Biochemist: The target is an HPt domain-containing protein from Spiribacter: MNADDFDKEAGLACVEGDEALYEAVLTVFHQQITEEFAELPAALRDGRDAPVARQVHTLKGSAGSVGAKRLEAAASAIDRRLKADQWPLEEALIDELDAALRSAAESLRPMI

The starting nanobody is: EVQLVESGGGLVQAGGSLRLSCVASGIDSRLEVMAWYRQPPGNERDWVATIAPDKISYADSVKGRFTVSRDNAKNTLYLQMNSLEPEDTATYYCWDIFDNIWGQGTLVTVSS

Co-folded model of the target and the binder:
Amino acid sequence: MNADDFDKEAGLACVEGDEALYEAVLTVFHQQITEEFAELPAALRDGRDAPVARQVHTLKGSAGSVGAKRLEAAASAIDRRLKADQWPLEEALIDELDAALRSAAESLRPMI
Amino acid sequence: EVQLVESGGGLVQAGGSLRLSCVASGIDSRLEVMAWYRQPPGNERDWVATIAPDKISYADSVKGRFTVSRDNAKNTLYLQMNSLEPEDTATYYCWDIFDNIWGQGTLVTVSS
């Protein structure tokens, strides 16, 4: 697991330090980011709507809960823009979200 | 929009039992990674238990007395609390970790 993508100590807090439970939680998280959130960067490029904004907000929270710090920061930056009604989004923000999603998925692959 | 609603709290005598429910409402509730927390009066929120698809973990203070289960057909998480002690008095919350949604809480009071 790449330390640049994940803060394991922060993620273990949600499972009170139980490493086996954390691995089970990360398995579910990996499925979410490779399935539910995989197309989120493309959806953000197409336009803004309420479901896409909700997905960004959810991803920010989920990433924070498991300690996915890079991904959390990427989602948070976009979440702030959307809440401030700042559209269109800078391509660099969407590119970073896409990169953070891919990097997190690769970091988790050996564990699942 | 996902909401979590706890119920089943109340006044019970020491040695008694209660079953709490946490019902998820809204589109696409998953209940895949869920937790119970409790907040005793005037104190910080304490972890009680976490459930993931393949693993359940409990705080030492409740192990053997509390059991978490879920009914996916009803989108409901349960906390069966047996052998209750006055120290179990708290507001009990369920938490959907990946959606980062908390319920409003249900008060359990255990009298001597």

Structural biologist: All the structures and binding effects we discuss are computed, not measured.

Biochemist: Numbering each chain sequentially, the first round is V33Q in the binder's CDR1, where valine rests on target V25 and V28. What happens?

Structural biologist: The predicted effect is negative, and no reliable pose emerges. A polar amide probably suits those two greasy valines poorly.

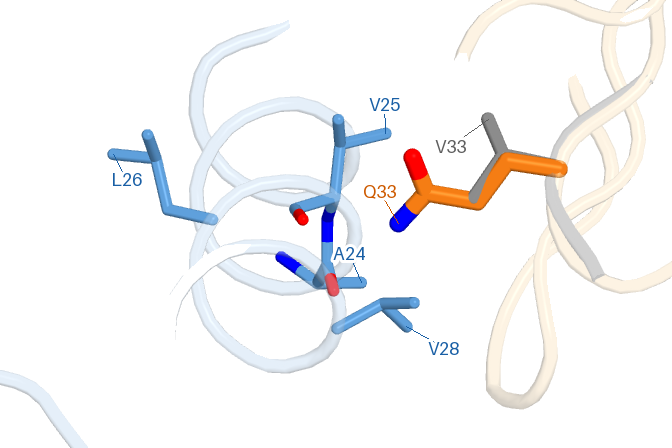
V33Q overlaid on the earlier pose, with the old side chain gray, the new one orange and target residues, including V25 and V28, blue. These views use one predicted model apiece and draw its polar contacts as dashes; a bond that most other predictions lack is treated as absent in the text.

Biochemist: What about V33L, facing the same valines?

Structural biologist: It scores below the start, which remains our template. Its placement is uncertain, but leucine is still hydrophobic, so size or shape may matter too.

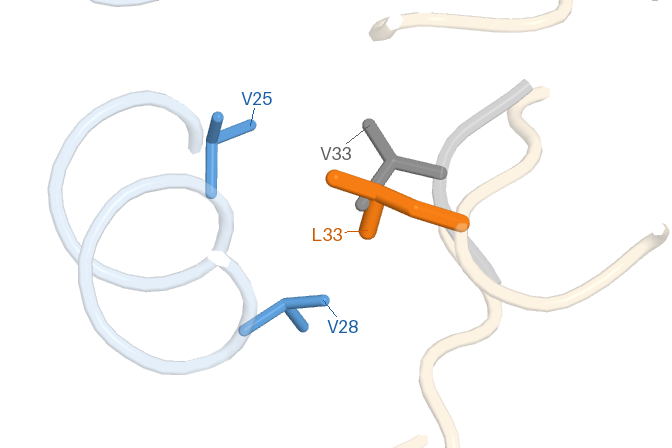
V33L beside target V25 and V28.

Biochemist: Next is E32L+A52M+S57K. Binder E32 touches target V28, A52 grazes target L21, A24 and V25, and S57 hydrogen-bonds to target D18.

Structural biologist: The trio is predicted to bind more weakly, with no dependable pose. Crowding by methionine or losing serine's bond could contribute.

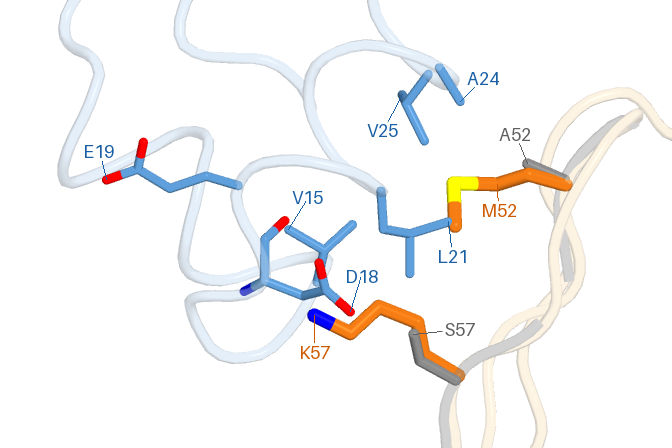
A52M+S57K on the earlier pose, near target D18, L21, A24 and V25.

Biochemist: And R30Y+K55W? Binder R30 forms a salt bridge with target E36, while K55 lies against target A20 and L21.

Structural biologist: That pair is computed to be unfavorable. The geometry is unclear, though tyrosine cannot keep the salt bridge, a possible cost.

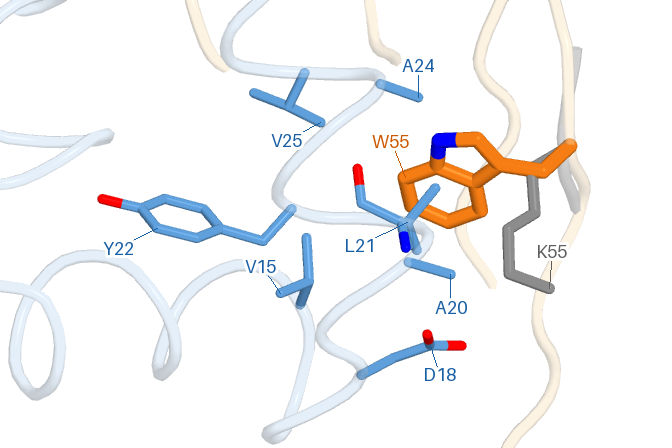
K55W on the earlier pose, near target D18, A20 and L21.

Biochemist: How about E32R+V33I+T50S? The old residues meet target V28, the V25 and V28 pair, and L21, respectively.

Structural biologist: It scores below the template. With three swaps and no trustworthy pose, I cannot single out a cause.

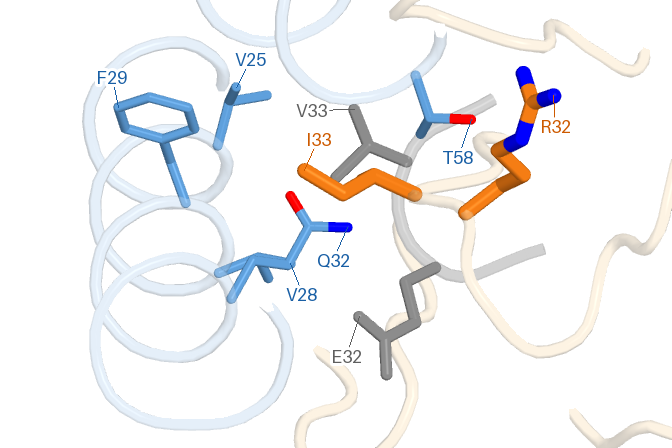
E32R+V33I near target V25, V28 and Q32.

Biochemist: Then S57G+I97V+F98V. Binder S57 bonds to target D18. In CDR3, I97's backbone bonds to target S65, and F98 nestles among target V25, V28, F29, Q32, S62 and V66.

Structural biologist: Weaker binding is predicted, without a settled pose. All three side chains shrink, plausibly giving up packing and the serine's hydrogen bond.

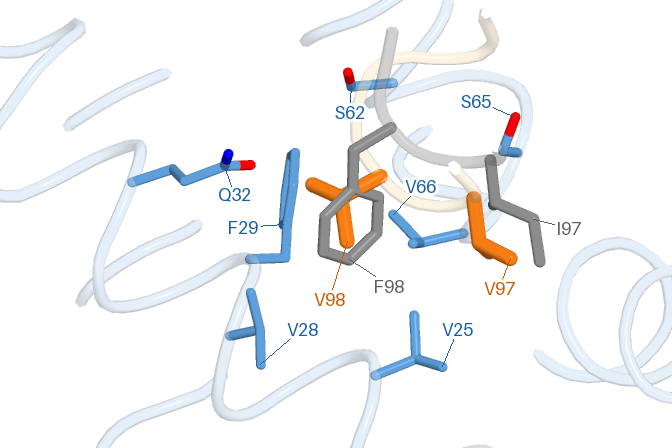
I97V+F98V near target V25, F29, S65 and V66.

Biochemist: What does I97F do alone, at that backbone contact with target S65?

Structural biologist: The predicted effect is strongly positive, and this becomes the template. F97 keeps the bond and packs against target C14, V15, V25 and S65, suggesting that its ring fills a mostly hydrophobic patch isoleucine left uncovered. Binder R30 also reaches target T58, while V33 loses target V28 and F98 loses target Q32.

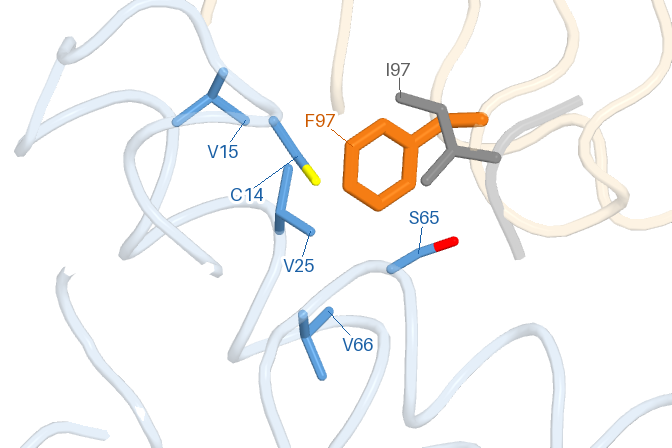
I97F among target C14, V15, V25 and S65.

Biochemist: Now K55Y+S57R in CDR2, where lysine leans on target A20 and L21 and serine bonds to target D18.

Structural biologist: It is predicted to bind more tightly, so both swaps join the template. Y55 hydrogen-bonds to target D18 and lies against D18, A20 and L21, whereas R57 only brushes target A20. Tyrosine may do both old jobs, though the swaps are not separated.

Elsewhere, binder E32 gains a hydrogen bond to target Q32, and binder D28 nears the like-charged target E36. Binder Y37 and W47 lose target E16, and R30 loses target T58.

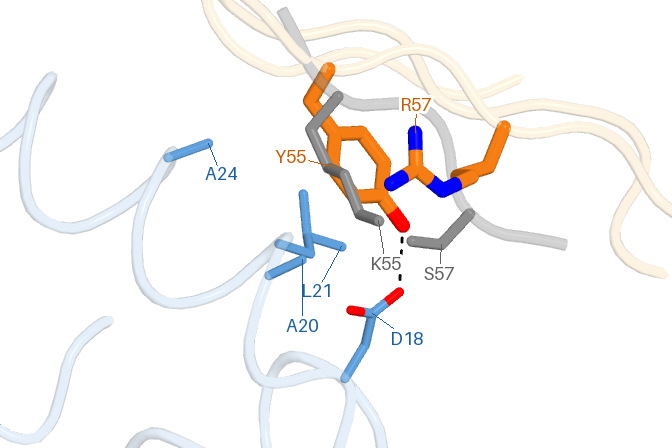
K55Y+S57R beside target D18, A20 and L21.

Biochemist: What about F98I? The ring currently contacts target V25, V28, F29, S62 and V66.

Structural biologist: It scores far below the template and cannot be placed reliably. Isoleucine branches near the backbone and may fit that hollow badly.

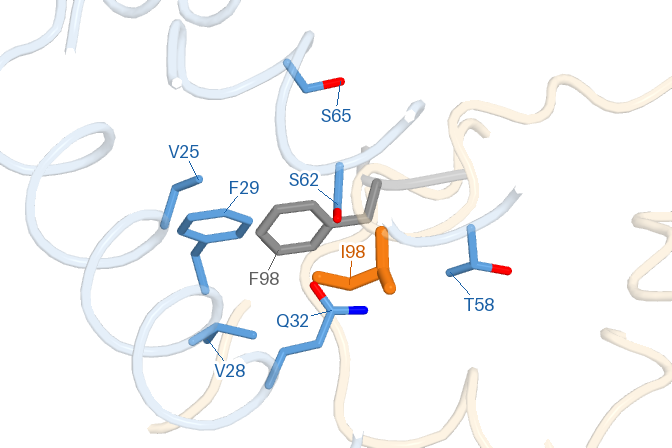
F98I near target V25, V28, F29 and S62.

Biochemist: And F97W, replacing the ring against target C14, V15, V25 and S65?

Structural biologist: That is predicted to be very damaging. No convincing pose results, and the larger indole may overfill the site.

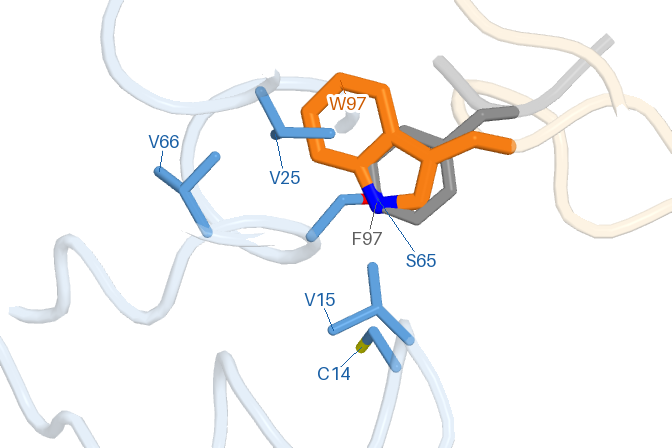
F97W near target C14, V15, V25 and S65.

Biochemist: How does F98L fare, in the hollow around target V25, V28 and F29?

Structural biologist: It is computed to be strongly unfavorable, with the pose left uncertain. In this template, leucine may not replace the ring's broad packing.

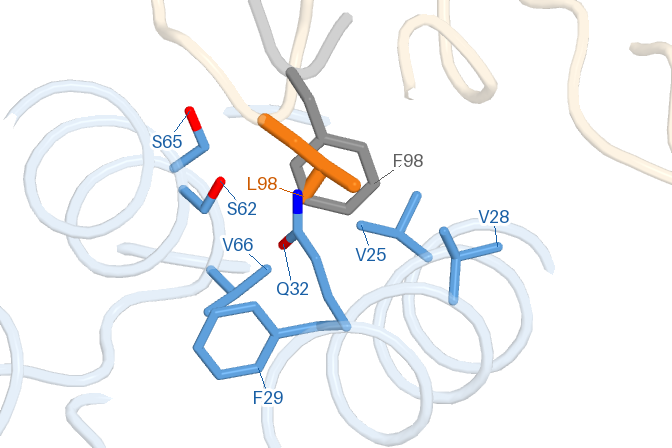
F98L beside target V25, V28, F29 and V66.

Biochemist: The next round is E32I. Glutamate touches target V28 and hydrogen-bonds to target Q32.

Structural biologist: Much weaker binding is predicted. Isoleucine still meets target V28 but cannot make the hydrogen bond, which seems to matter in this template.

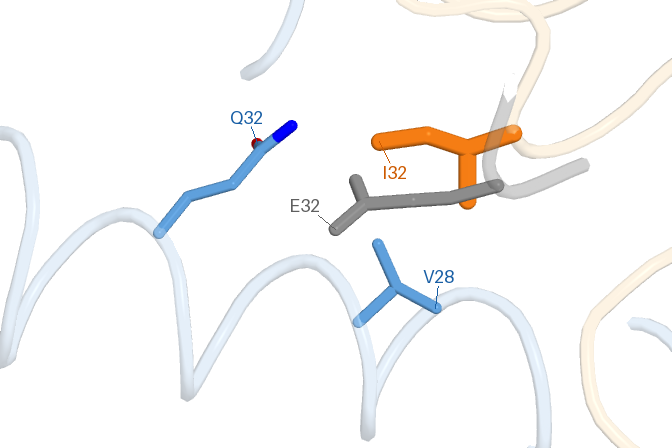
E32I beside target V28 and Q32.

Biochemist: What of F98V by itself, again replacing the ring against target V25, V28 and F29?

Structural biologist: The predicted effect is strongly negative. There is no credible pose, but valine is probably too short to span the hollow.

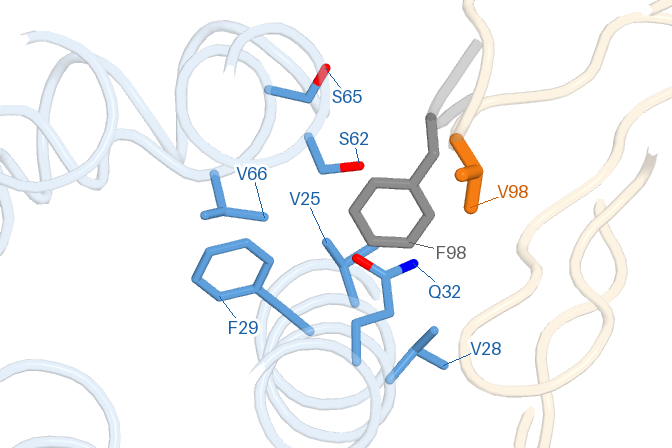
F98V on the earlier pose, near target V25, V28 and F29.

Biochemist: And F97M, at the patch containing target C14, V15 and V25?

Structural biologist: Methionine scores far below phenylalanine, and its placement is unresolved. Taken with isoleucine and tryptophan, this suggests a preference for a flat ring of moderate size.

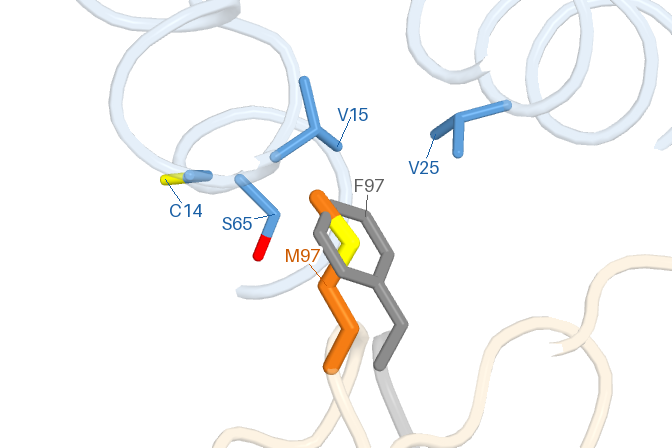
F97M near target C14, V15, V25 and S65.

Biochemist: Next comes P53A+R57S+F98L. Binder P53 rests on target V28, R57 skims target A20, and F98 occupies its hollow.

Structural biologist: The set is predicted to be very damaging. A53 has no lasting contact, S57 regains its bond to target D18, and L98 keeps only target S62, through packing and a backbone hydrogen bond. Binder V33 and A52 gain packing, but E32 loses its bond to target Q32. A poorly filled hollow may be part of the cost.

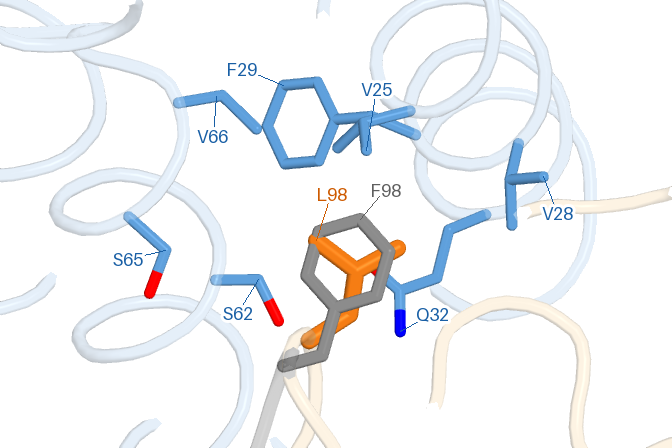
F98L near target V25, F29 and S62.

Biochemist: What about D99R in CDR3? The aspartate has no stable target contact.

Structural biologist: It is predicted to be advantageous and enters the template. Arginine has no stable partner here either, so contacts do not explain the gain. Its positive charge might suit the acidic target.

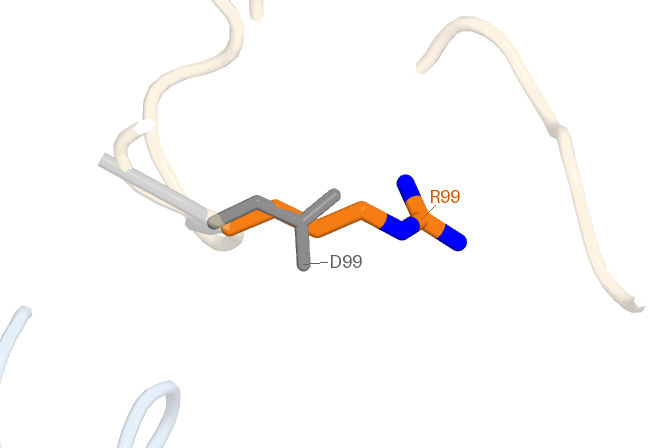
D99R, with no target residue close enough to draw.

Biochemist: And D28V+E32L+F98L? Binder D28 forms a salt bridge with target R54, E32 meets target V28 and Q32, and both acids lie near target E36. F98 still sits in its hollow.

Structural biologist: Together they are computed to be favorable and are kept. The binder's new V28 makes no steady contact, and L32 just grazes target V28. L98 packs against target V25, V28, F29 and S62, with a backbone bond to S62. Binder S29 and the R30 backbone gain hydrogen bonds to target Q31, and R30 pairs with target E35. Meanwhile T50 loses target L21, and F97 loses target C14.

Removing two acids near target E36 may relieve repulsion and let the loops resettle. E32L and F98L both appear in earlier losing rounds, so context seems important, and no single swap earns the credit.

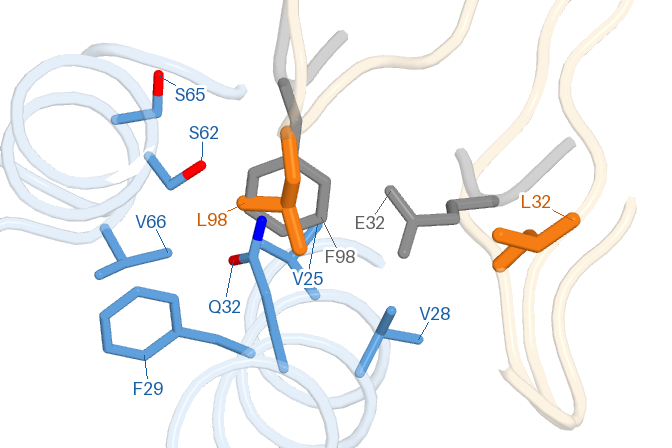
E32L+F98L near target V25, V28, F29 and S62.

Biochemist: Which design is best overall?

Structural biologist: The one carrying D28V+E32L+K55Y+S57R+I97F+F98L+D99R. It scores far above the start, and its interface is confidently predicted: EVQLVESGGGLVQAGGSLRLSCVASGIVSRLLVMAWYRQPPGNERDWVATIAPDYIRYADSVKGRFTVSRDNAKNTLYLQMNSLEPEDTATYYCWDFLRNIWGQGTLVTVSS

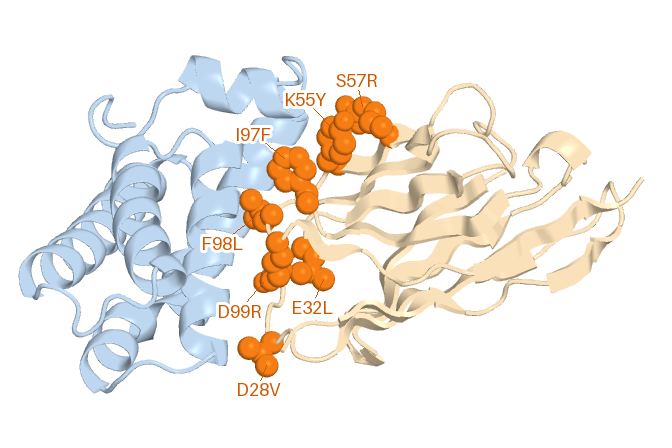
The final complex, with the target pale blue, the binder pale orange and side chains changed from the start as orange spheres.

Biochemist: So what does this target want from a binder?

Structural biologist: The predictions favor a closely fitted hydrophobic center. The clearest preference is phenylalanine at binder position 97, against target V15, V25 and S65. Position 98 covers target V25, V28 and F29, with phenylalanine or, in the final combination only, leucine. Binder L31, V33 and P53 add packing on target V28.

Around that center, they favor polar partners: binder Y55 for target D18, and CDR1 hydrogen bonds for target Q31. In the final model, binder R30, R99 and E1 form salt bridges with target E35, E36 and R54, respectively.

They argue against glutamine or leucine at binder position 33, tryptophan or methionine at 97, and isoleucine or valine at 98. Clustering acids near target E36 also looks undesirable, but E32I alone is predicted to be very damaging, so avoid giving up a hydrogen bond without compensation.